# Reading a nanobody interface on 8-oxo-dGTP diphosphatase

Our target is 8-oxo-dGTP diphosphatase from Gammaproteobacteria, an enzyme that breaks down an oxidized nucleotide.

Here is its sequence, possibly a single domain: MSVEKTEPVEKTPTRLPVAECVSFLLIKEGSCLLERRSATKASDPNIIAIPGGHIEAGENQAQALQREVQEELGVDATRSVYLCSLYHPTEFELQLLHYYVVDQWQGEIACHEADEVFWTPIAPSAVETIADKIAIQEFQRLYPCYLAL

The site centres on a target loop, G107 to A114, and the strand that follows, D115 to W119. Nearby lie the target's G74 and D76, and a helix carrying Q70 and E71.

Our starting binder is this nanobody: EVQLVESGGGLVQPGGSLRLSCAASGFTFSYSSMSWVRQAPGKGLEWIGRIYPGGSTDYNPSLKSLVTISRDNSKNTLYLQMNSLRAEDTATYYCAKKGTLEGYSVSRNAPDYWGQGTTVTVSS

Computed backbone of the complex, before any changes:
């Protein structure tokens, strides 16, 4: 009984390395801030997404969140709350995305890395990845206080 | 209109220190990220660093030990402190502001606003 295996699996890895990321959903007056990802991004180029980035060595999620908000948007997040964590597969890695809602910040929003950032009504149809759609649905389920705006 | 005016440049000896200033007007300075950039004679632009509205900073790693960026929001003024200056730090120094979201969207290609620059010459 030949069961066990199919050995060897070629040189292609059977599992992608896991990378932890933060994603941040800024909320204002019933809208959320989304980005159009740059065409030069290694993963998910040119799509509409919730902004975010990788957690770096030595950072916790709160540190990464503040750094990424600063680097992408040029502002300091001053109030945030955890939303959910979801896996998102990409060509090169399996991302574990830690989603946060940000509803207060200091400074004027700029667009430092994405091609564009913009306000849009909060809806799963506004984003293109399954993980981002689920995150928006979880936001709508847990935080209805933001939806009446 | 956005205006940025750098000052404080001049001739300084190697090993010396200099503080540059950038007077800002025409926008809400305390809400904006601000940057310093330099251009040595015959060379391209080199980013020095950025300061965010809350005062945190981000620096070019190759320059981090030589420079400190600060801001005084009550005077609408950006500062660049430079220490232990070398001949290779001879350059025109500019402050800059990136365009920000005022309406519904902003792109990465939003206009940057630059001052005229102030020239620093490091020479014996």
């Amino acid at each position: 009984m030949s069961v066990e295996k199919t050995e060897p699996v070629e040189k292609t890895p059977t599992r992608l390395p896991v990378a932890e990321c933060v994603s941040f959903l800024l909320i204002k007056e019933g809208s959320c801030l989304l980005e159009r990802r740059s065409a030069t991004k290694a993963s998910d180029p040119n799509i509409i997404a919730i902004p975010g980035g990788h957690i770096e060595a030595g950072e916790n999620q709160a540190q990464a969140l503040q750094r990424e908000v600063q680097e992408e948007l040029g502002v300091d997040a001053t109030r945030s709350v955890y939303l959910c964590s979801l896996y998102h597969p990409t060509e090169f890695e399996l991302q574990l995305l830690h989603y946060y809602v940000v509803d207060q910040w200091q400074g004027e929003i700029a667009c430092h890395e994405a091609d564009e950032v913009f306000w849009t009504p909060i809806a799963p149809s506004a984003v293109e990845t399954i993980a981002d759609k689920i995150a928006i649905q979880e936001f709508q389920r847990l935080y209805p206080c933001y939806l009446a705006l | 209109e956005v205006q940025l005016v750098e000052s404080g440049g001049g001739l300084v000896q190697p090993g010396g220190s200099l503080r540059l200033s950038c007077a800002a007007s025409g926008f809400t300075f305390s809400y904006s990220s601000m940057s310093w950039v330099r251009q040595a004679p015959g060379k391209g632009l080199e980013w020095i660093g950025r300061i965010y509205p809350g005062g945190s900073t981000d620096y070019n790693p190759s320059l981090k030990s030589l420079v400190t960026i600060s801001r005084d929001n009550s005077k609408n003024t950006l500062y660049l402190q430079m220490n232990s200056l070398r001949a290779e730090d001879t350059a025109t120094y500019y402050c800059a502001k990136k365009g920000t979201l005022e309406g519904y969207s902003v792109s990465r290609n939003a206009p940057d606003y630059w001052g005229q620059g102030t020239t620093v010459t490091v020479s014996s």

Numbering runs sequentially along each chain, without an antibody scheme. Mutations are always in the binder, and I label target residues as such. The structures and binding effects are all predictions, and they may be mistaken.

## 1. S33R and P53Y

We begin with S33 in CDR1, which hydrogen-bonds to the backbone of target G74, and P53 in CDR2, which rests on target G107. With S33R and P53Y, predicted binding is impaired, so the start remains the running best.

The candidate cannot be placed reliably on the target. Both side chains grow, so crowding is plausible, but we cannot blame either individually.

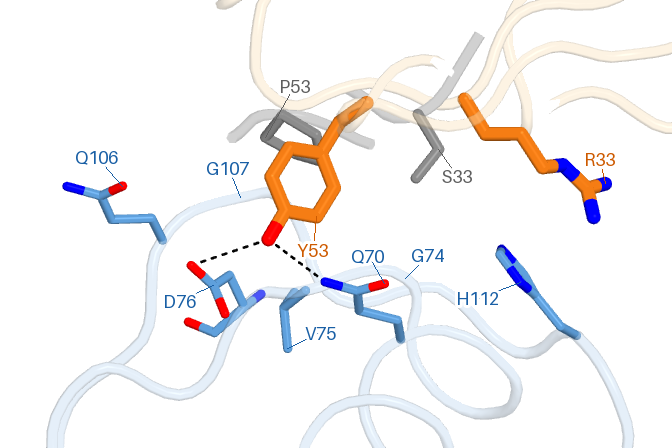
P53Y and S33R near target G74, D76 and G107, with old side chains gray, new ones orange and target residues blue. In every panel, a dashed line is a polar contact in that particular model; the text counts only contacts that most of the models share.

## 2. S33Y, Y52R and S107Y

S33 changes again, along with Y52, which lies against target Q70 and G74, and S107 in CDR3, which grazes target C111, D115 and E116. The predicted verdict is destabilizing for binding, and we keep the start.

No dependable arrangement emerges. Added bulk or the loss of the ring at 52 could be responsible.

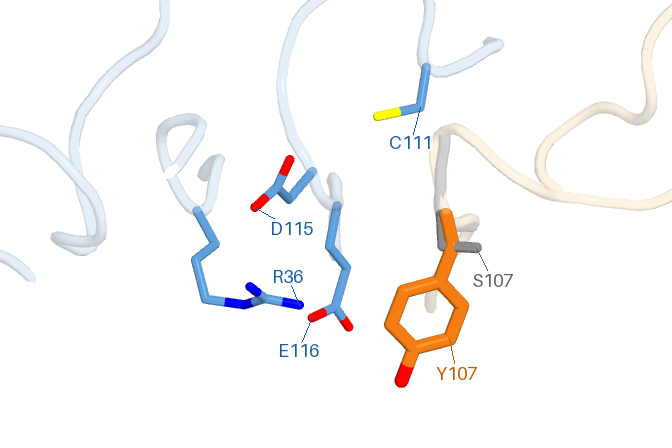
S107Y beside target C111, D115 and E116.

## 3. Y31S

Y31 in CDR1 leans on target G107 and E108, sharing a backbone hydrogen bond with the latter. With Y31S, the modelled hold on the target tightens, and this becomes the running best.

Serine keeps the same contacts, so they don't explain the gain. The aromatic ring appears unnecessary here.

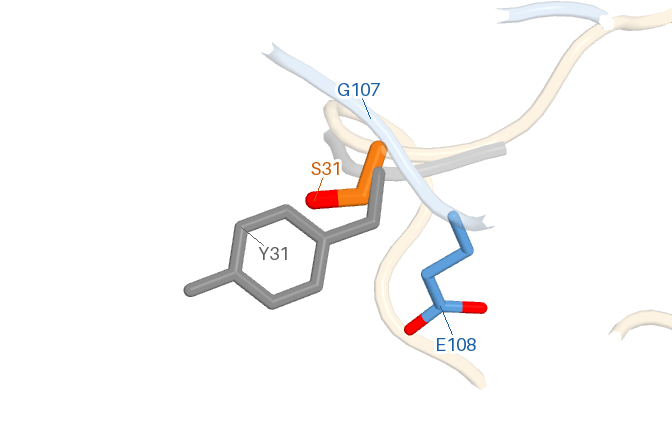
Y31S beside target G107 and E108.

## 4. S32D, P53T and D58T

S32 brushes target E108, P53 sits on target G107, and D58 in CDR2 holds its negative charge near target E71. Versus the running best, this candidate is predicted to be the stronger binder, and all three mutations carry forward.

T53 hydrogen-bonds to target D76 and the backbone of target Q106, while Y52 gains contact with target E71. D32 stays marginal, and target E108 loses its packing with S31 and its hydrogen bond with T100. Neutral T58 only skims target E71 and may relieve repulsion, though its effect isn't isolated.

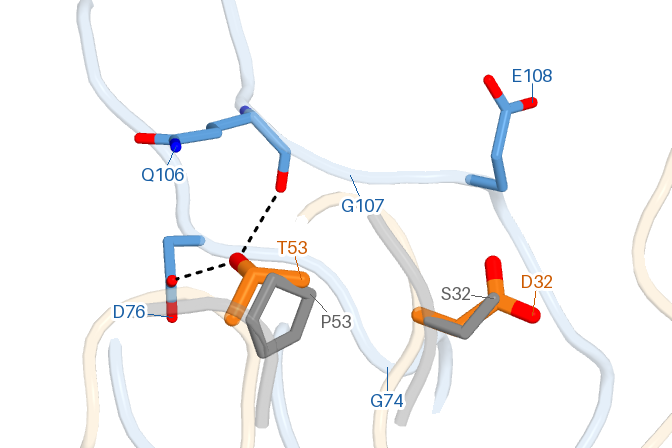
P53T and S32D with target D76, Q106 and E108.

## 5. S33V

In the running best, S33 makes only glancing contact with target G74 and H112. Taken alone, S33V is expected to bind far less tightly, so serine stays.

There is no trustworthy bound structure to inspect. Valine branches close to the backbone and lacks a hydroxyl, so I infer that this spot prefers something small and polar.

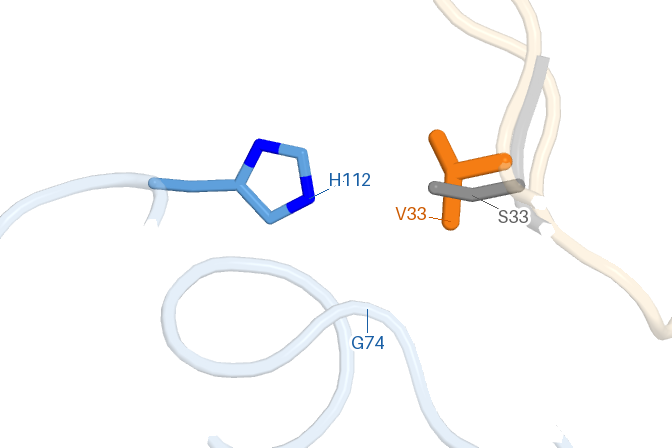
S33V near target G74 and H112.

## 6. D32S, T53P and K98P

D32 lies at the fringe of target E108, T53 bonds to target D76 and Q106, and K98 in CDR3 rests against target H112. Under these mutations, predicted binding is improved, and we adopt all three.

P98 meets target A110 and H112, P53 meets target Q106 and G107, and S32 has no lasting contact. S31 and T100 recover their lost interactions with target E108, while Y52 leaves target E71. Proline may stiffen CDR3 usefully, but the two reversions could contribute too.

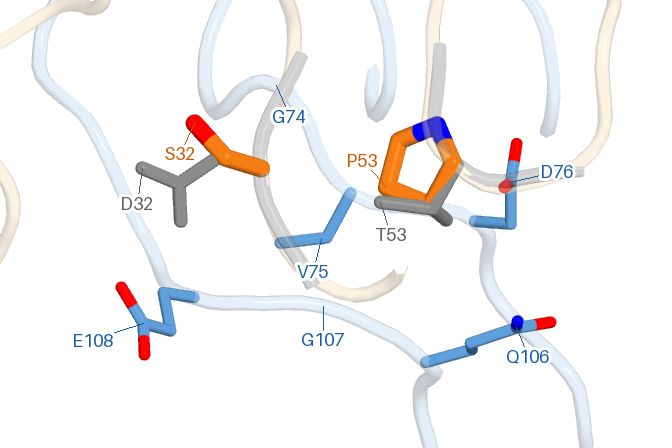
T53P and D32S with target D76, Q106, G107 and E108.

## 7. S31R and V106I

S31 sits against target G107 and E108. V106 in CDR3 touches target A110 and pairs its backbone with target V117. The computed verdict is stabilizing for binding, giving us a new running best.

R31 adds a salt bridge to target E108 and a hydrogen bond to the backbone of target G107. I106 keeps the backbone pairing without the packing, and R108 loses a hydrogen bond to target A114. Charge complementarity is an attractive explanation, although both mutations arrive together.

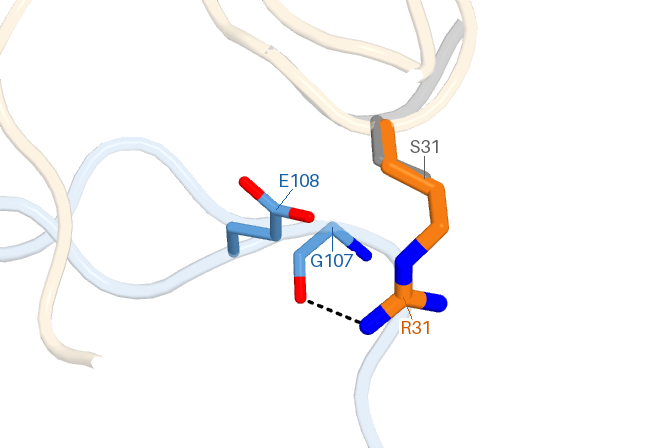
S31R beside target G107 and E108.

## 8. G103A

G103 in CDR3 scarcely reaches target W119. With G103A, the predicted hold loosens, and we retain glycine.

Alanine's contact is equally faint, so the contacts offer no explanation. Perhaps the loop needs a backbone shape that glycine adopts more easily.

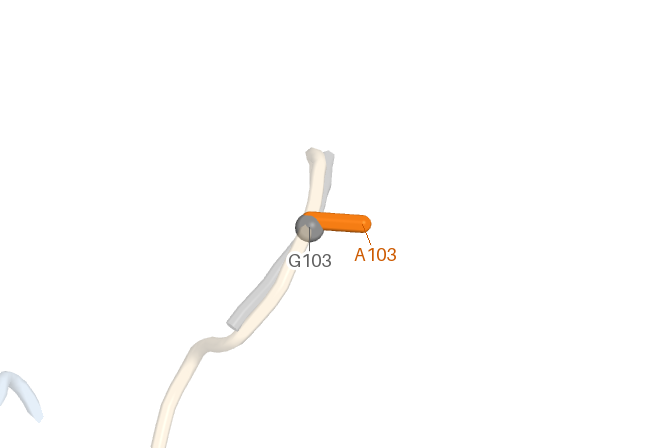
G103A, with no target residue close enough to be drawn.

## 9. P98L, Y104Q and R108K

P98 contacts target A110 and H112. Y104 lies on target F118 and W119, bonding to the latter's backbone. R108 stretches along target E113 to D115, with hydrogen bonds and a salt bridge to that aspartate. Versus the running best, this candidate is predicted to be much the weaker binder, and we set it aside.

Its placement is unresolved. Losing proline's rigidity, tyrosine's ring or arginine's broad hydrogen-bonding group might each matter.

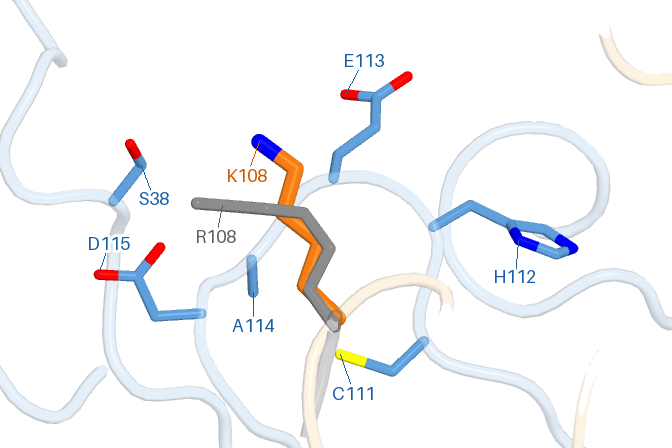
R108K near target E113, A114 and D115.

## 10. S56N and L101E

S56 in CDR2 lightly brushes target Q70. L101 in CDR3 nestles against target I109 and W119, pairing backbones with the isoleucine. This candidate is expected to bind far less tightly than the running best, so neither mutation stays.

No convincing complex results. I suspect the cost of putting a charge against a hydrophobic patch, though N56 may contribute.

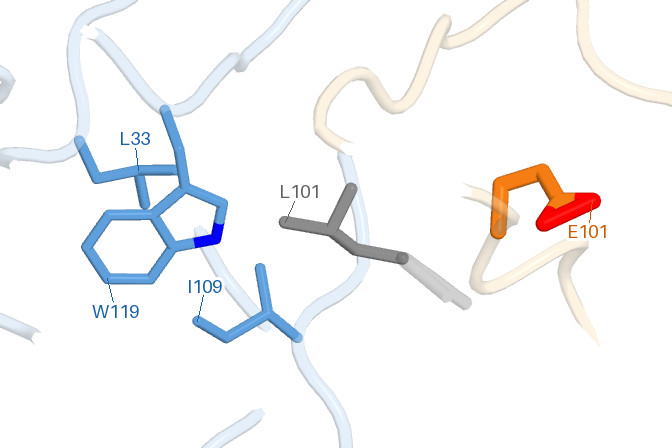
L101E with target L33, I109 and W119.

## 11. Y104I

We return to Y104, whose ring covers target F118 and W119. Under Y104I, predicted binding is roughly preserved, and the running best keeps tyrosine.

Isoleucine loses that packing but retains the backbone bond to target W119, while R108 regains its bond to target A114. The ring seems dispensable, so its loss alone probably doesn't explain candidate 9.

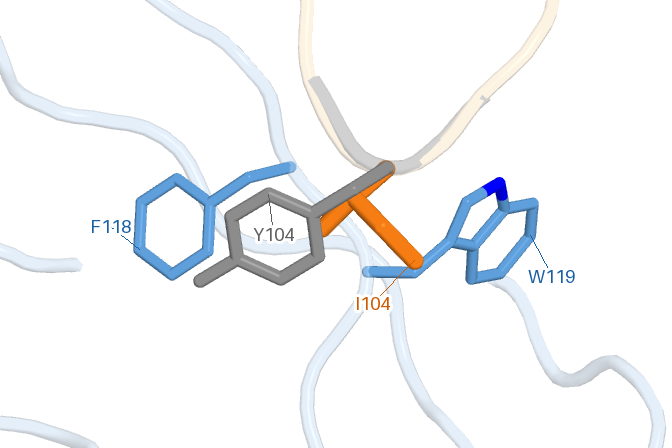
Y104I beside target F118 and W119.

## 12. R50S and Y52F

In CDR2, R50 presses against target H112, and Y52 against target Q70 and G74. The predicted verdict is strongly destabilizing for binding, and both original residues stay.

F52 keeps tyrosine's packing, whereas S50 has no persistent contact. That points toward the lost arginine, although we cannot rule out the missing hydroxyl at 52.

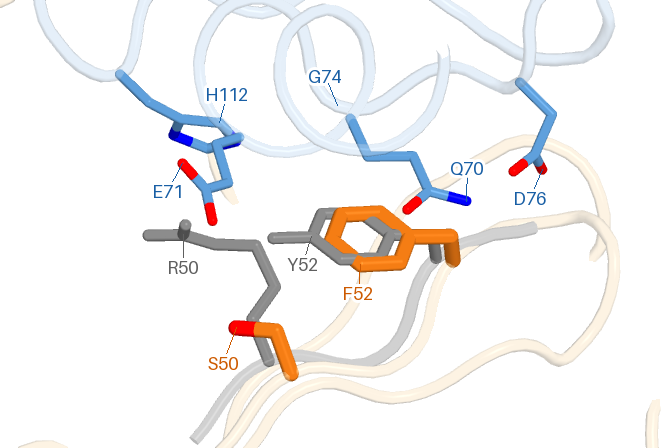
Y52F and R50S with target Q70, G74 and H112.

## 13. R31T

R31 hydrogen-bonds to the backbone of target G107 and forms a salt bridge with target E108. With R31T, the modelled hold loosens, so arginine remains.

Threonine still touches target G107 and keeps the backbone bond to target E108. However, a neutral hydrogen bond replaces the salt bridge, and the bond to the glycine and the packing against the glutamate disappear. This suggests that arginine's charge and reach both help.

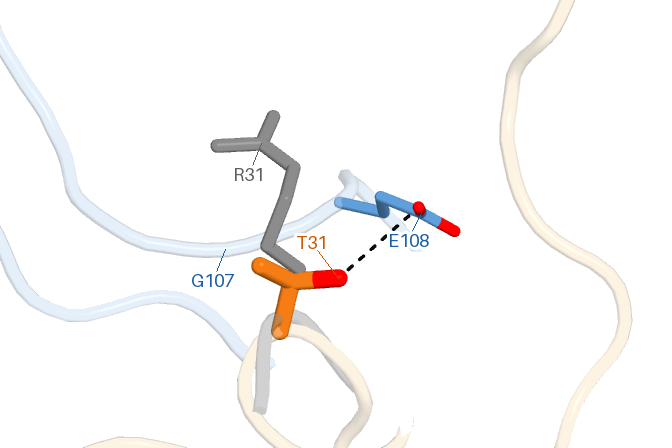
R31T beside target G107 and E108.

## 14. P53L

P53 rests on target Q106 and G107. Taken alone, P53L is predicted to bind about as tightly as the running best, and we keep proline.

Leucine retains contact only with target Q106, and G54 loses its bond to target D76. Meanwhile, S33 gains a hydrogen bond to target H112, and Y52 reaches target E71. These changes may cancel out.

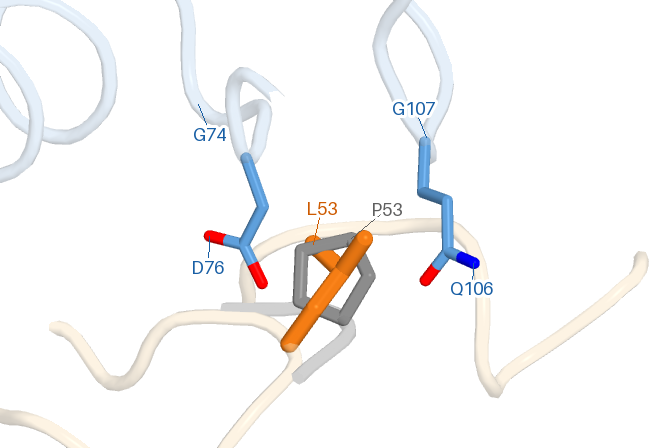
P53L near target D76, Q106 and G107.

## 15. S33Y, Y52H and G103W

S33 now sits against target G74, Y52 against target Q70 and G74, and G103 at the edge of target W119. Under these mutations, predicted binding is severely impaired, and the running best stands.

No reliable binding geometry is found. Large rings at 33 and 103 may fit poorly, given the results with valine and alanine there, but H52 could also contribute.

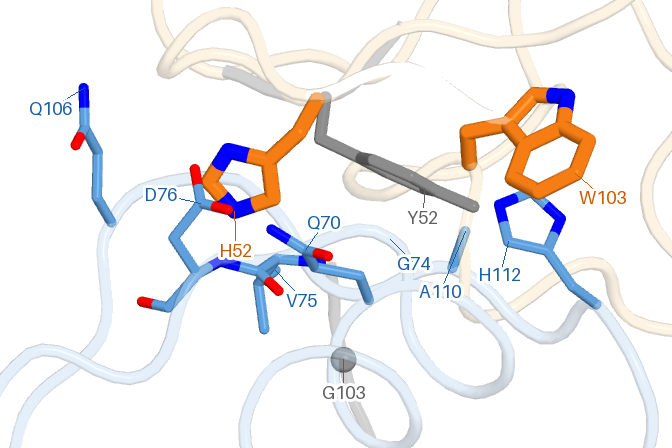
Y52H and G103W laid onto the earlier design's pose, with target Q70, G74, D76 and H112.

## What this target wants

The best design overall is candidate 7, which differs from the start by Y31R, D58T, K98P and V106I. It is predicted to bind far better than the start, with moderate confidence in the modelled interface.

Here is its sequence: EVQLVESGGGLVQPGGSLRLSCAASGFTFSRSSMSWVRQAPGKGLEWIGRIYPGGSTTYNPSLKSLVTISRDNSKNTLYLQMNSLRAEDTATYYCAKPGTLEGYSISRNAPDYWGQGTTVTVSS

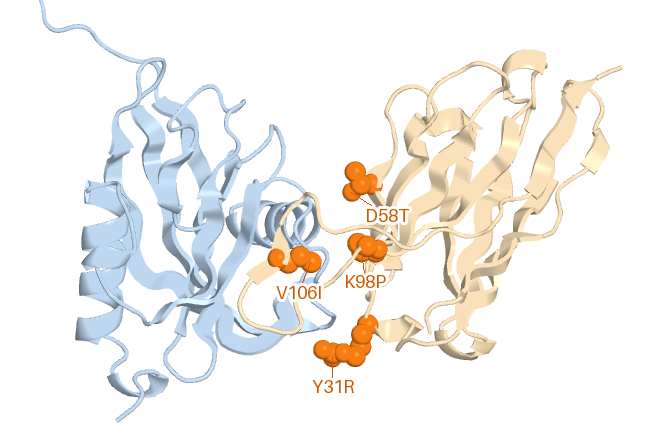
The final complex, with the target pale blue, the binder pale orange and side chains that differ from the start as orange spheres.

The predictions favor a CDR3 whose backbone pairs with the target at I109, D115, V117 and W119. Along it, they favor hydrophobic L101, hydroxyls at T100 and S105 for target E108 and E116, and R108 for target D115, although none of these is tested alone. Elsewhere, they favor arginine at 31 facing target E108, R50 and P98 against target H112, tyrosine at 52, and possibly a neutral residue at 58.

Position 53 tolerates leucine, and position 104 tolerates isoleucine. The predictions argue against enlarging S33 or G103, and probably against shortening R50 or putting a negative charge at 101. Even a residue with very little target contact can be costly to change.